Interviewer: The target is the SHSP domain-containing protein from Carboxydothermus.
Target sequence: MRRFDPFREVLDLNRLFAEAFAPIGRGVSIPRVDILDEGDEILVKAELPGIEDKNQIELYVQKDHLIIKGQVKDEMEARNDKIYRKEIFAGSFERVVYLPVEVEPAKATAEYKNGILNIRLKKAQDNLRGFKVDIQ
Starting binder sequence, our first template: PKYYRVKSAALPLPDGSKLHASVIYDENGKFVSLTLLHKGKVRKYGEKDADDPLVKQVVENFRKYQ

Predicted complex (target, then binder):
């Protein structure tokens, strides 16, 4: 069958957004993130409650984006017939976060504390001042 | 520190794949960029494209559903 190519098709963006944000789909990207520019660094804070083992989180950093993947185990899965209301996220997630500036992926660090994944990214320094050339 | 907002969504497509849309705004709420990602293929729109009909529609939808 022919593959669907969204870059070649006329898209109904209003419908696609409505479907992505429908109550069943929960609309809001998981995890929620804030990005702060601290001068030499970018701090990305991702809200990820319910992580008991850091192996539940995978973080991949590229020059202009990062990918946060993982799984929050549904501790109530064995009790489905007793659930009256469920609003807490459980399941797998993947979010691609584009950055306002380029960073150095190899220098990225991350710490999970109090339900927040804190990611520190060093800004890329290429061509900021150029290379000084000695005159002979 | 300079503050940016990122809004993103995974838009479900008819073939079961996702179109990932990511918009960056500066601290004053001004559009900075839109990135569309599908199966590794990337399309980027910058500040010069703020009046592009697709960019406007995406930005409008993020404001509607944020």
């Amino acid at each position: 069958m022919r593959r669907f190519d969204p870059f070649r098709e006329v898209l109904d963006l209003n419908r696609l957004f409505a479907e992505a944000f429908a109550p069943i789909g929960r609309g809001v990207s998981i995890p929620r993130v804030d990005i702060l520019d601290e001068g030499d660094e970018i701090l990305v804070k991702a809200e990820l409650p319910g992580i008991e083992d850091k192996n539940q989180i995978e973080l991949y950093v590229q020059k202009d984006h990062l990918i946060i993947k993982g799984q929050v185990k549904d501790e109530m899965e064995a009790r489905n017939d007793k659930i009256y209301r469920k609003e807490i996220f459980a399941g797998s997630f993947e979010r691609v976060v584009y950055l306002p500036v380029e960073v150095e992926p190899a220098k990225a660090t991350a710490e999970y504390k109090n339900g927040i994944l804190n990611i520190r990214l060093k800004k890329a320094q290429d061509n900021l001042r150029g290379f000084k050339v000695d005159i002979q | 520190p300079k503050y940016y907002r990122v809004k993103s969504a995974a838009l479900p497509l008819p073939d079961g794949s996702k179109l990932h849309a990511s918009v960056i705004y500066d601290e004053n709420g001004k559009f900075v960029s839109l990135t569309l990602l599908h199966k590794g293929k990337v399309r980027k729109y910058g500040e010069k494209d703020a009046d592009d009909p697709l960019v406007k529609q995406v930005v409008e939808n993020f404001r509607k559903y944020q």
Any effect on binding discussed here, like every structure, is computed, not measured. First substitution: L13Y, in the binder's first strand. How would you characterise its impact on the bound state?

Designer: The bound state is predicted to be essentially unaltered, so the template stays. L13 sits against the target's F4, P6 and L16. Y13 keeps L16, adds V10 and gives up F4 and P6. Tyrosine is large and aromatic, so it can probably replace one set of greasy contacts with another.

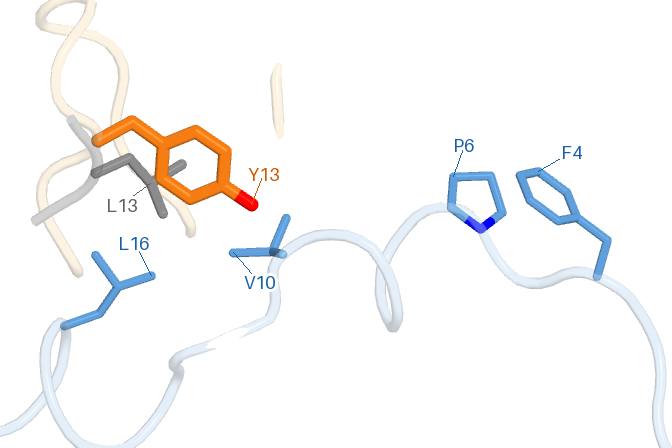
L13Y beside target residues F4, P6, V10 and L16, with the old side chain gray, the new one orange and the target blue. Only one of the repeated predictions is pictured each time, with dashes for its possible hydrogen bonds; the text goes by what most predictions agree on, which may be fewer bonds.

Interviewer: Next, L13A + N61G, the second change being on the binder's helix. Is the pair likely to make the binder stickier toward the target?

Designer: No, likely unchanged, and the template is kept. L13 packs on F4, P6 and L16, while N61 hydrogen-bonds to the target's N14 and touches F17. Both replacements strip away side chain, and the model can't place either one reliably. The prediction suggests that the interface tolerates the joint loss, though not why.

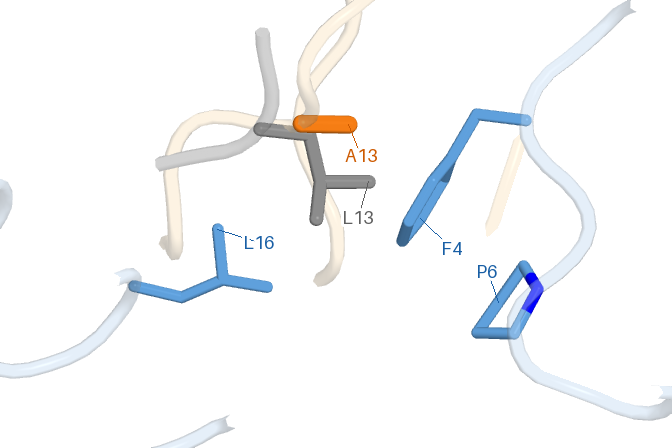
L13A near target residues F4, P6 and L16.

Interviewer: Y4L + D15P: one in the first strand, one in the loop after it. Positive, negative or null for affinity?

Designer: Negative, most likely, so neither is carried forward. Y4 lies against the target's P100, and D15 against F4. Leucine is greasy but lacks tyrosine's aromatic ring, which may matter beside a proline. That is only an inference: the new contacts are uncertain, and D15P could equally be to blame.

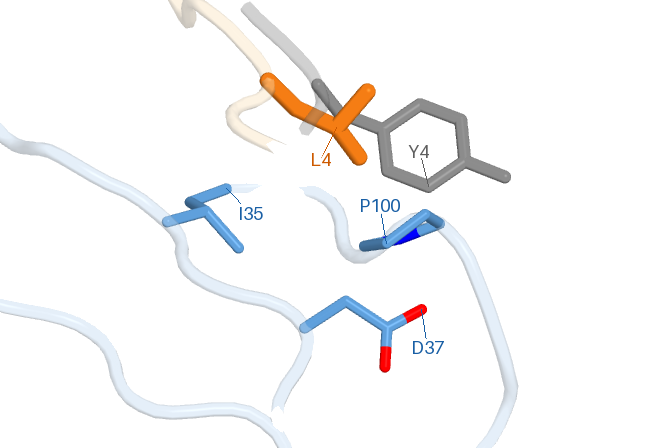
Y4L near target residues I35, D37 and P100.

Interviewer: Now Y3F, a single substitution in the same strand. How does it fare against the target compared with the template?

Designer: It is predicted to fare about equally, and the template stands. Y3 packs on the target's L36, and so does F3. The only thing removed is a hydroxyl, which seems to contribute little beside a greasy leucine.

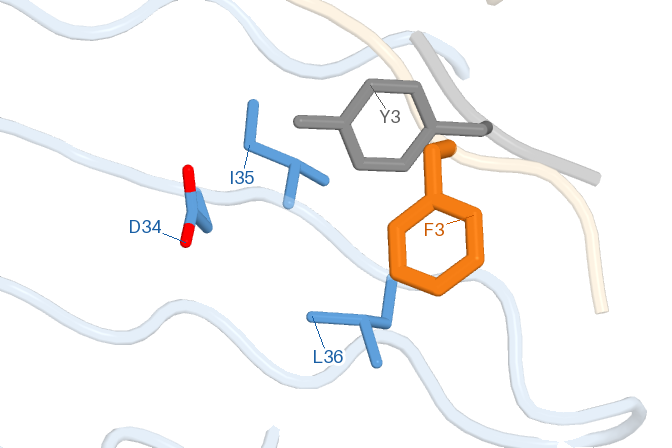
Y3F near target residues D34, I35 and L36.

Interviewer: R43F + N61D, in the fourth strand and the helix. What is the impact on the bound state?

Designer: Predicted to be unaltered; the template remains. R43 rests on the target's F7, and N61 bonds to N14 and touches F17. Phenylalanine could plausibly suit F7, and aspartate stays polar near N14, but neither new side chain has a dependable position. Opposing effects could also be cancelling out.

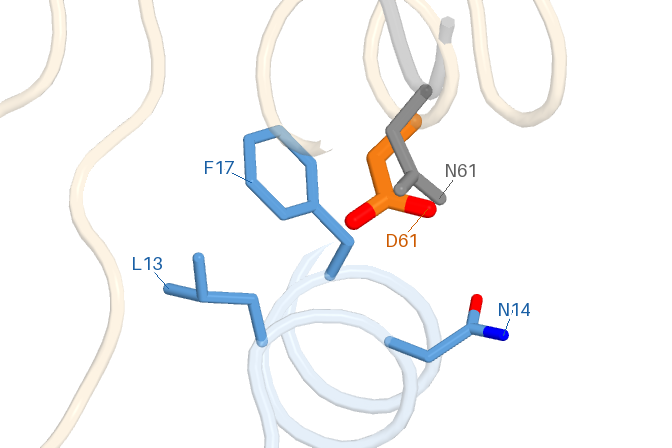
N61D near target residues L13, N14 and F17.

Interviewer: N61S puts a smaller polar residue at that helix position, on its own. Stickier?

Designer: No, likely unchanged, so it isn't adopted. The asparagine has its hydrogen bond to N14 and its contact with F17; where the serine settles is unclear. Since this substitution stands alone, it suggests that asparagine's exact side chain isn't essential here.

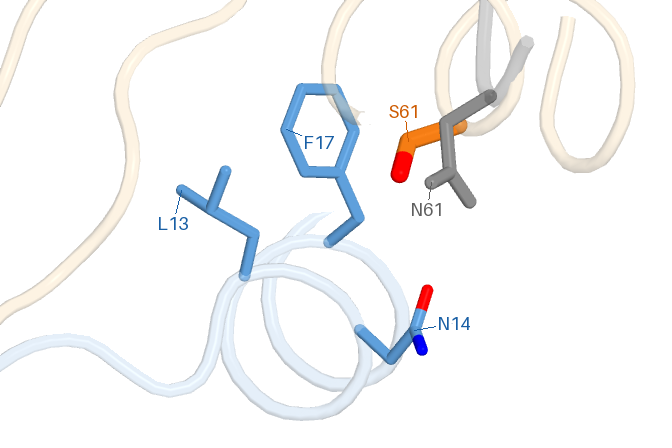
N61S near target residues L13, N14 and F17.

Interviewer: L11P + S22E, in the first and second strands. Positive, negative or null?

Designer: Negative, most likely, and the template is unchanged. L11 packs on the target's L16 and F17, and S22 on Y98. Proline fits poorly into most strands and is smaller than leucine, while glutamate brings a charge to an aromatic neighbour. Either could hurt, and the pair doesn't separate them.

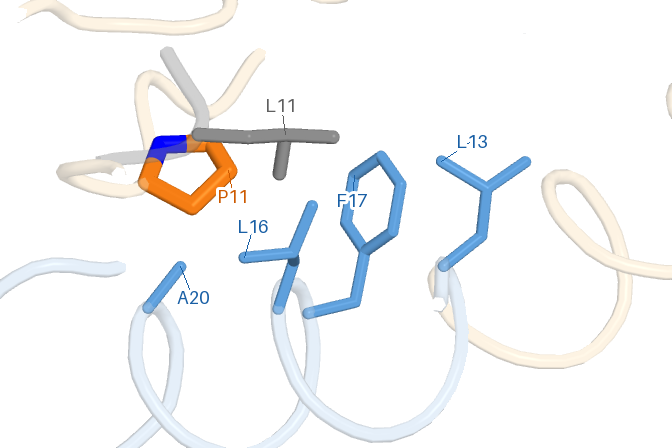
L11P near target residues L13, L16, F17 and A20.

Interviewer: L19F + N61I, in the second strand and the helix. How does this design fare?

Designer: It is predicted to fare worse, so it is dropped. L19 packs on the target's F7, and N61 holds N14 and F17. Phenylalanine is bulkier than leucine, and isoleucine can't replace asparagine's hydrogen bond. Each is a possible cause, but the contacts of the new residues aren't resolved.

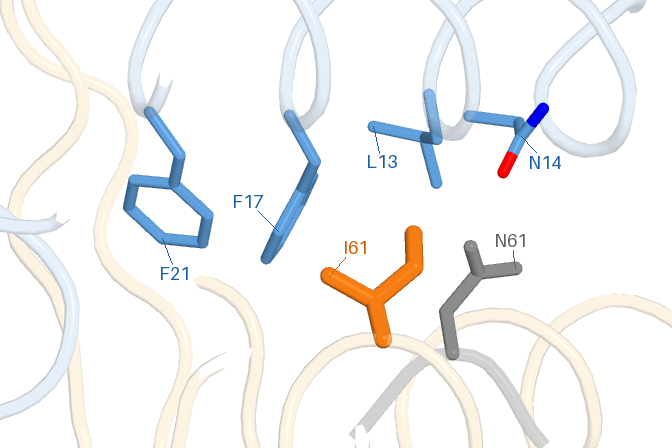
N61I near target residues L13, N14, F17 and F21.

Interviewer: P14Y + F62Y, in the loop after the first strand and on the helix. What happens to the bound state?

Designer: It is predicted to be destabilised, and the template stays. P14 touches the target's F4, and F62 packs on F17. F62Y adds a polar hydroxyl in greasy surroundings, and P14Y adds bulk. Either might cost something, but no trustworthy pose shows which.

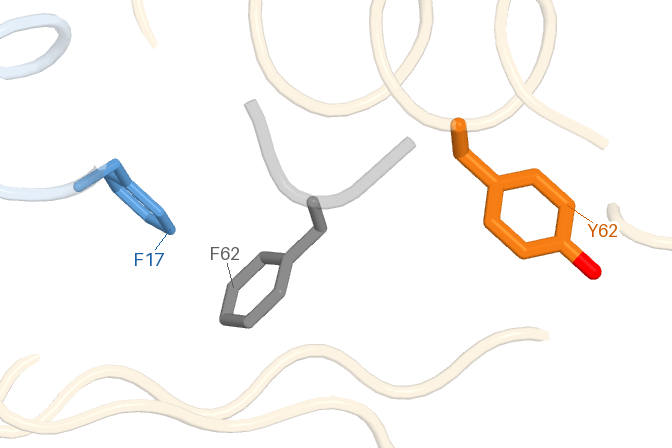
F62Y near target residue F17, with the variant laid onto the earlier design's pose.

Interviewer: Y4M + L11F, both in the first strand. Stickier?

Designer: No, likely less sticky, so neither is kept. Y4 sits on P100 and L11 on L16 and F17, all target residues. Methionine gives up the aromatic ring, and phenylalanine may be too large for leucine's place. The two effects can't be told apart.

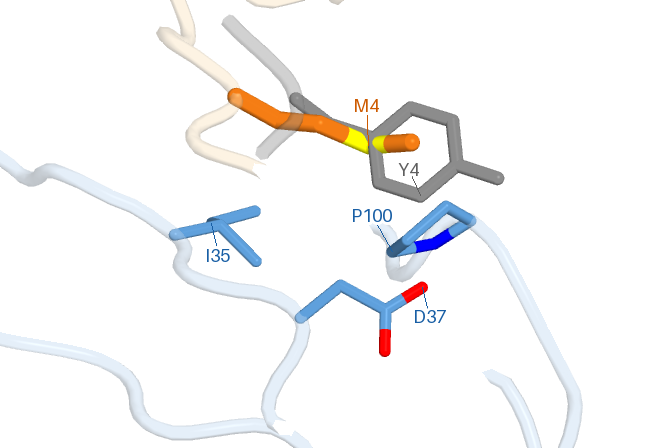
Y4M near target residues I35, D37 and P100.

Interviewer: T35N, a single substitution in the third strand. Positive, negative or null for affinity?

Designer: Positive, most likely, and it is carried forward: the template now has N35. Both threonine and asparagine pack on the target's Y98. The one listed gain is elsewhere, where the binder's P12 now touches E19. Those contacts don't really explain the improvement.

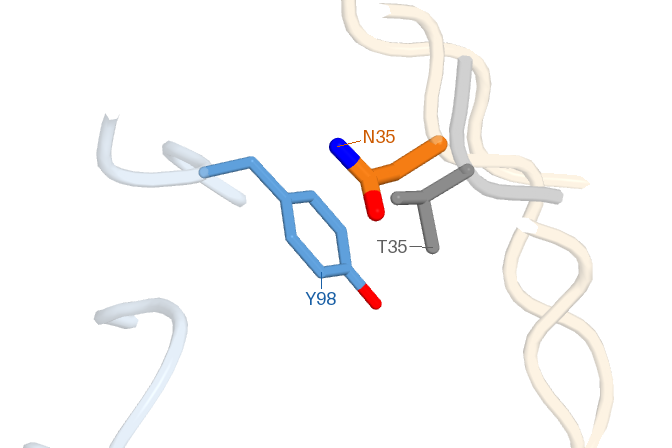
T35N near target residue Y98.

Interviewer: On that template, Y4M + L13G, both in the first strand. How does it fare?

Designer: It is predicted to fare worse, and the N35 template holds. Y4 pairs backbone to backbone with the target's I35 and packs on I35 and P100; L13 covers F4, P6 and L16. Glycine has no side chain to offer those residues, and methionine has no ring. The share each contributes is unknown.

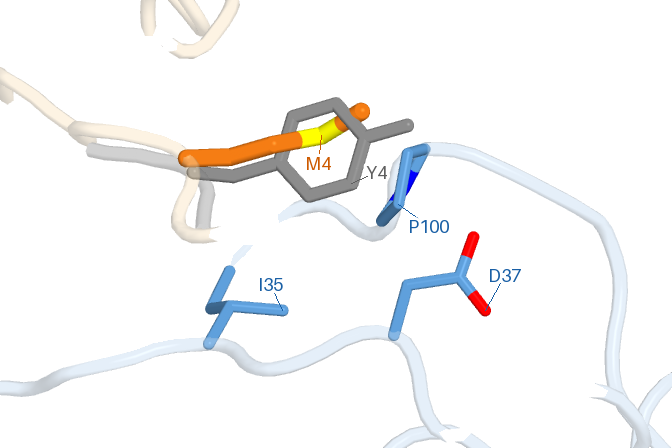
Y4M near target residues I35, D37 and P100, on the N35 template.

Interviewer: K7E + L19K, in the first and second strands. What is the impact on the bound state?

Designer: Predicted to be destabilised, so the template is unchanged. K7 comes only marginally near the target's R95, whereas L19 packs on P6 and F7. A charged lysine is a poor match for that greasy patch, which may be the problem, but the trial doesn't isolate it from K7E.

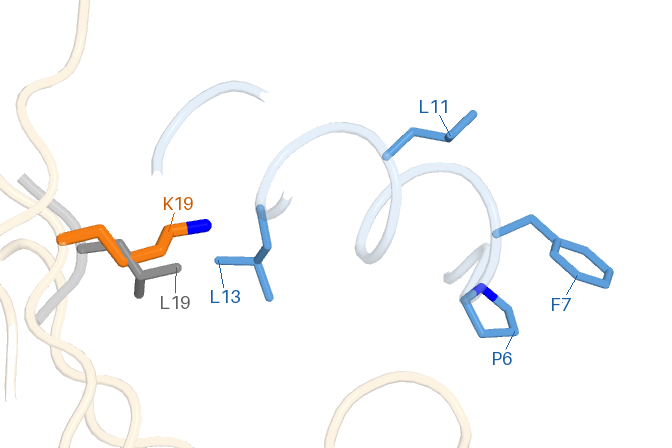
L19K near target residues P6, F7, L11 and L13.

Interviewer: L19V + L54K, in the second strand and the helix. Stickier?

Designer: No, likely less sticky, and neither is adopted. Valine is still greasy but smaller than leucine, so it may fill the space by P6 and F7 less well. L54 has only a fleeting contact with the target's L13, where lysine would bring a charge. Again, the cause could be either or both.

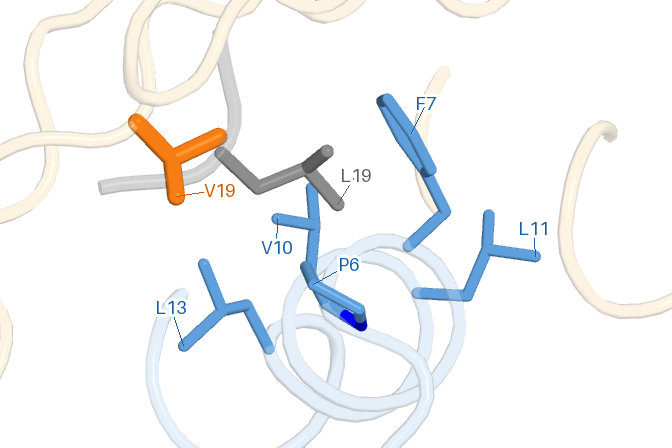
L19V near target residues P6, F7, V10, L11 and L13.

Interviewer: Y3R + S8D, both in the first strand. Positive, negative or null?

Designer: Positive, most likely, so both are carried forward. Y3 only grazes I35 in this template, while R3 packs on the target's L36. S8 hydrogen-bonds to S29 and R95; D8 keeps a bond to S29 and forms a salt bridge with R95. That opposite-charge pairing may help, although the pair isn't separated, and binder residues L19 and L37 each lose a contact.

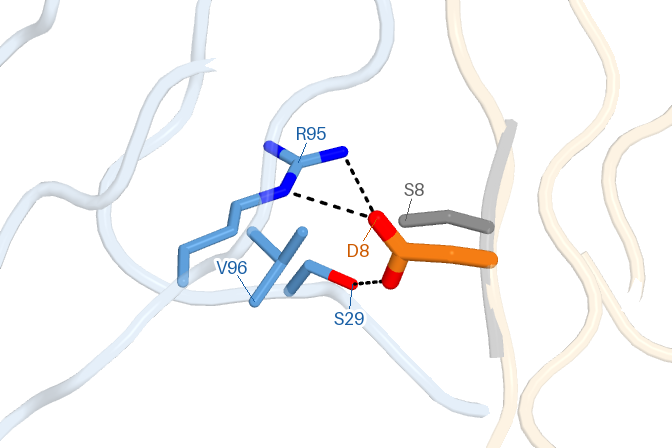
S8D near target residues S29, R95 and V96.

Interviewer: The template now has R3, D8 and N35. N61F places a large aromatic on the helix. How does it fare?

Designer: It is predicted to fare far worse, and N61 stays. F61 does pack on the target's L13, N14 and F17, but the hydrogen bond to N14 goes. So do P12's contacts with E19 and A20, and Y65's backbone bond with G27. The ring's size probably disturbs its surroundings, so more local contact doesn't mean a better interface.

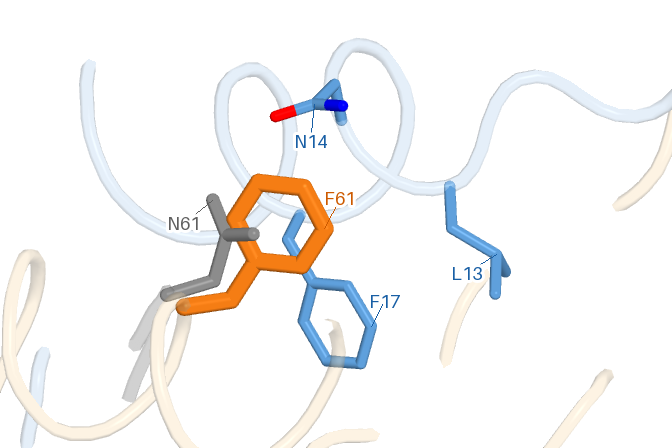
N61F near target residues L13, N14 and F17.

Interviewer: A21L + V58I, in the second strand and the helix, both enlarging a greasy side chain. What happens to the bound state?

Designer: It is predicted to be destabilised; the template stands. A21 has no steady target contact, while L21 reaches F17. V58 and I58 both pack on L13. Meanwhile P12 loses E19 and A20, and Q66 loses F21. The added bulk may push neighbours out of place, though which substitution does so is unresolved.

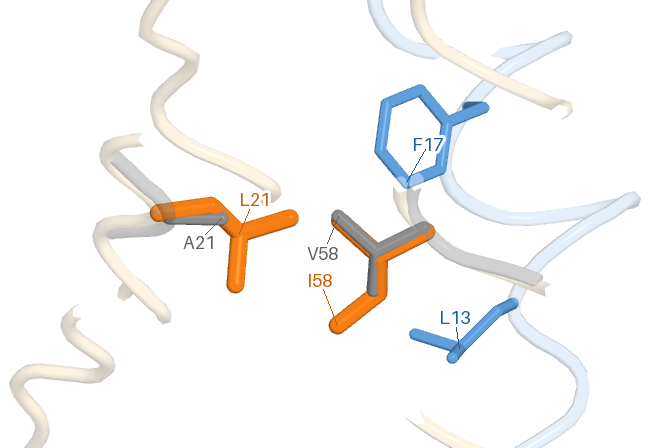
A21L and V58I near target residues L13 and F17.

Interviewer: D8V + D51N, in the first strand and a loop. Stickier?

Designer: Yes, likely much stickier, and both are carried forward. D8 gives up its bond to S29 and its salt bridge with R95; V8 packs on R95 and V97 instead. Residue 51 has no steady target contact before or after. The binder's V6 gains backbone pairing and packing with V33, while L13, I24 and Y65 each lose a contact. Greasy valine plausibly suits V97, but D51N's share is untested.

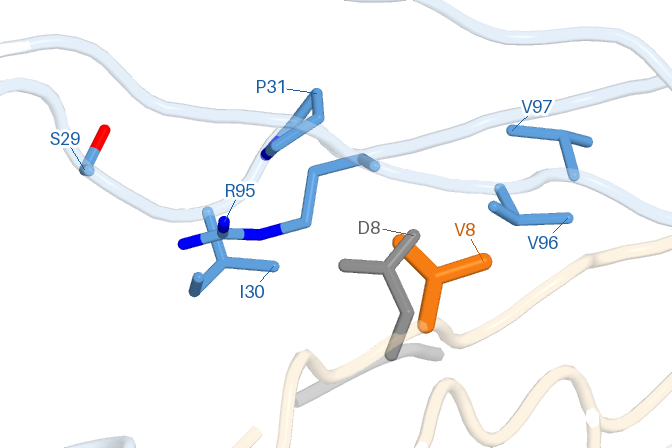
D8V near target residues S29, I30, P31, R95, V96 and V97.

Interviewer: That completes the series. Which design is best overall?

Designer: This last one, predicted to be far better than the start. It combines Y3R, S8V, D51N and T35N.
Final binder sequence: PKRYRVKVAALPLPDGSKLHASVIYDENGKFVSLNLLHKGKVRKYGEKDANDPLVKQVVENFRKYQ

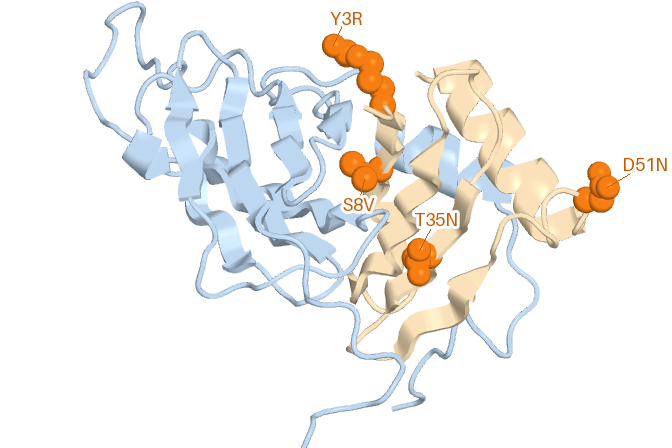
The whole final complex, with the target pale blue, the binder pale orange and the side chains that differ from the start shown as orange spheres.

Interviewer: So what does this target want from a binder?

Designer: The predictions favor a first strand that pairs with the target's 33–37 strand and carries greasy side chains. Keep Y4 by I35 and P100, and L11 by L16 and F17: every substitution tried there ranks worse, though always with a partner. Position 8 appears to favor valine over aspartate, with D51N as a caveat. Position 3 is flexible: phenylalanine is neutral, and arginine does well alongside S8D.

In the second strand, keep L19 against P6 and F7. Larger, smaller and charged replacements all rank worse, again in pairs. Position 13 is more forgiving: tyrosine alone is neutral, and alanine is neutral with N61G, but glycine ranks worse alongside Y4M.

On the helix, F62 and Y65 cover F17 and F21. At position 61, stay small or polar: serine alone is neutral, phenylalanine is far worse, and isoleucine does poorly in a pair. N35 beside Y98 is favored, for reasons the contacts don't reveal.

Above all, avoid adding bulk merely to gain a contact, and avoid putting charge into the greasy patches. A new contact can cost several others.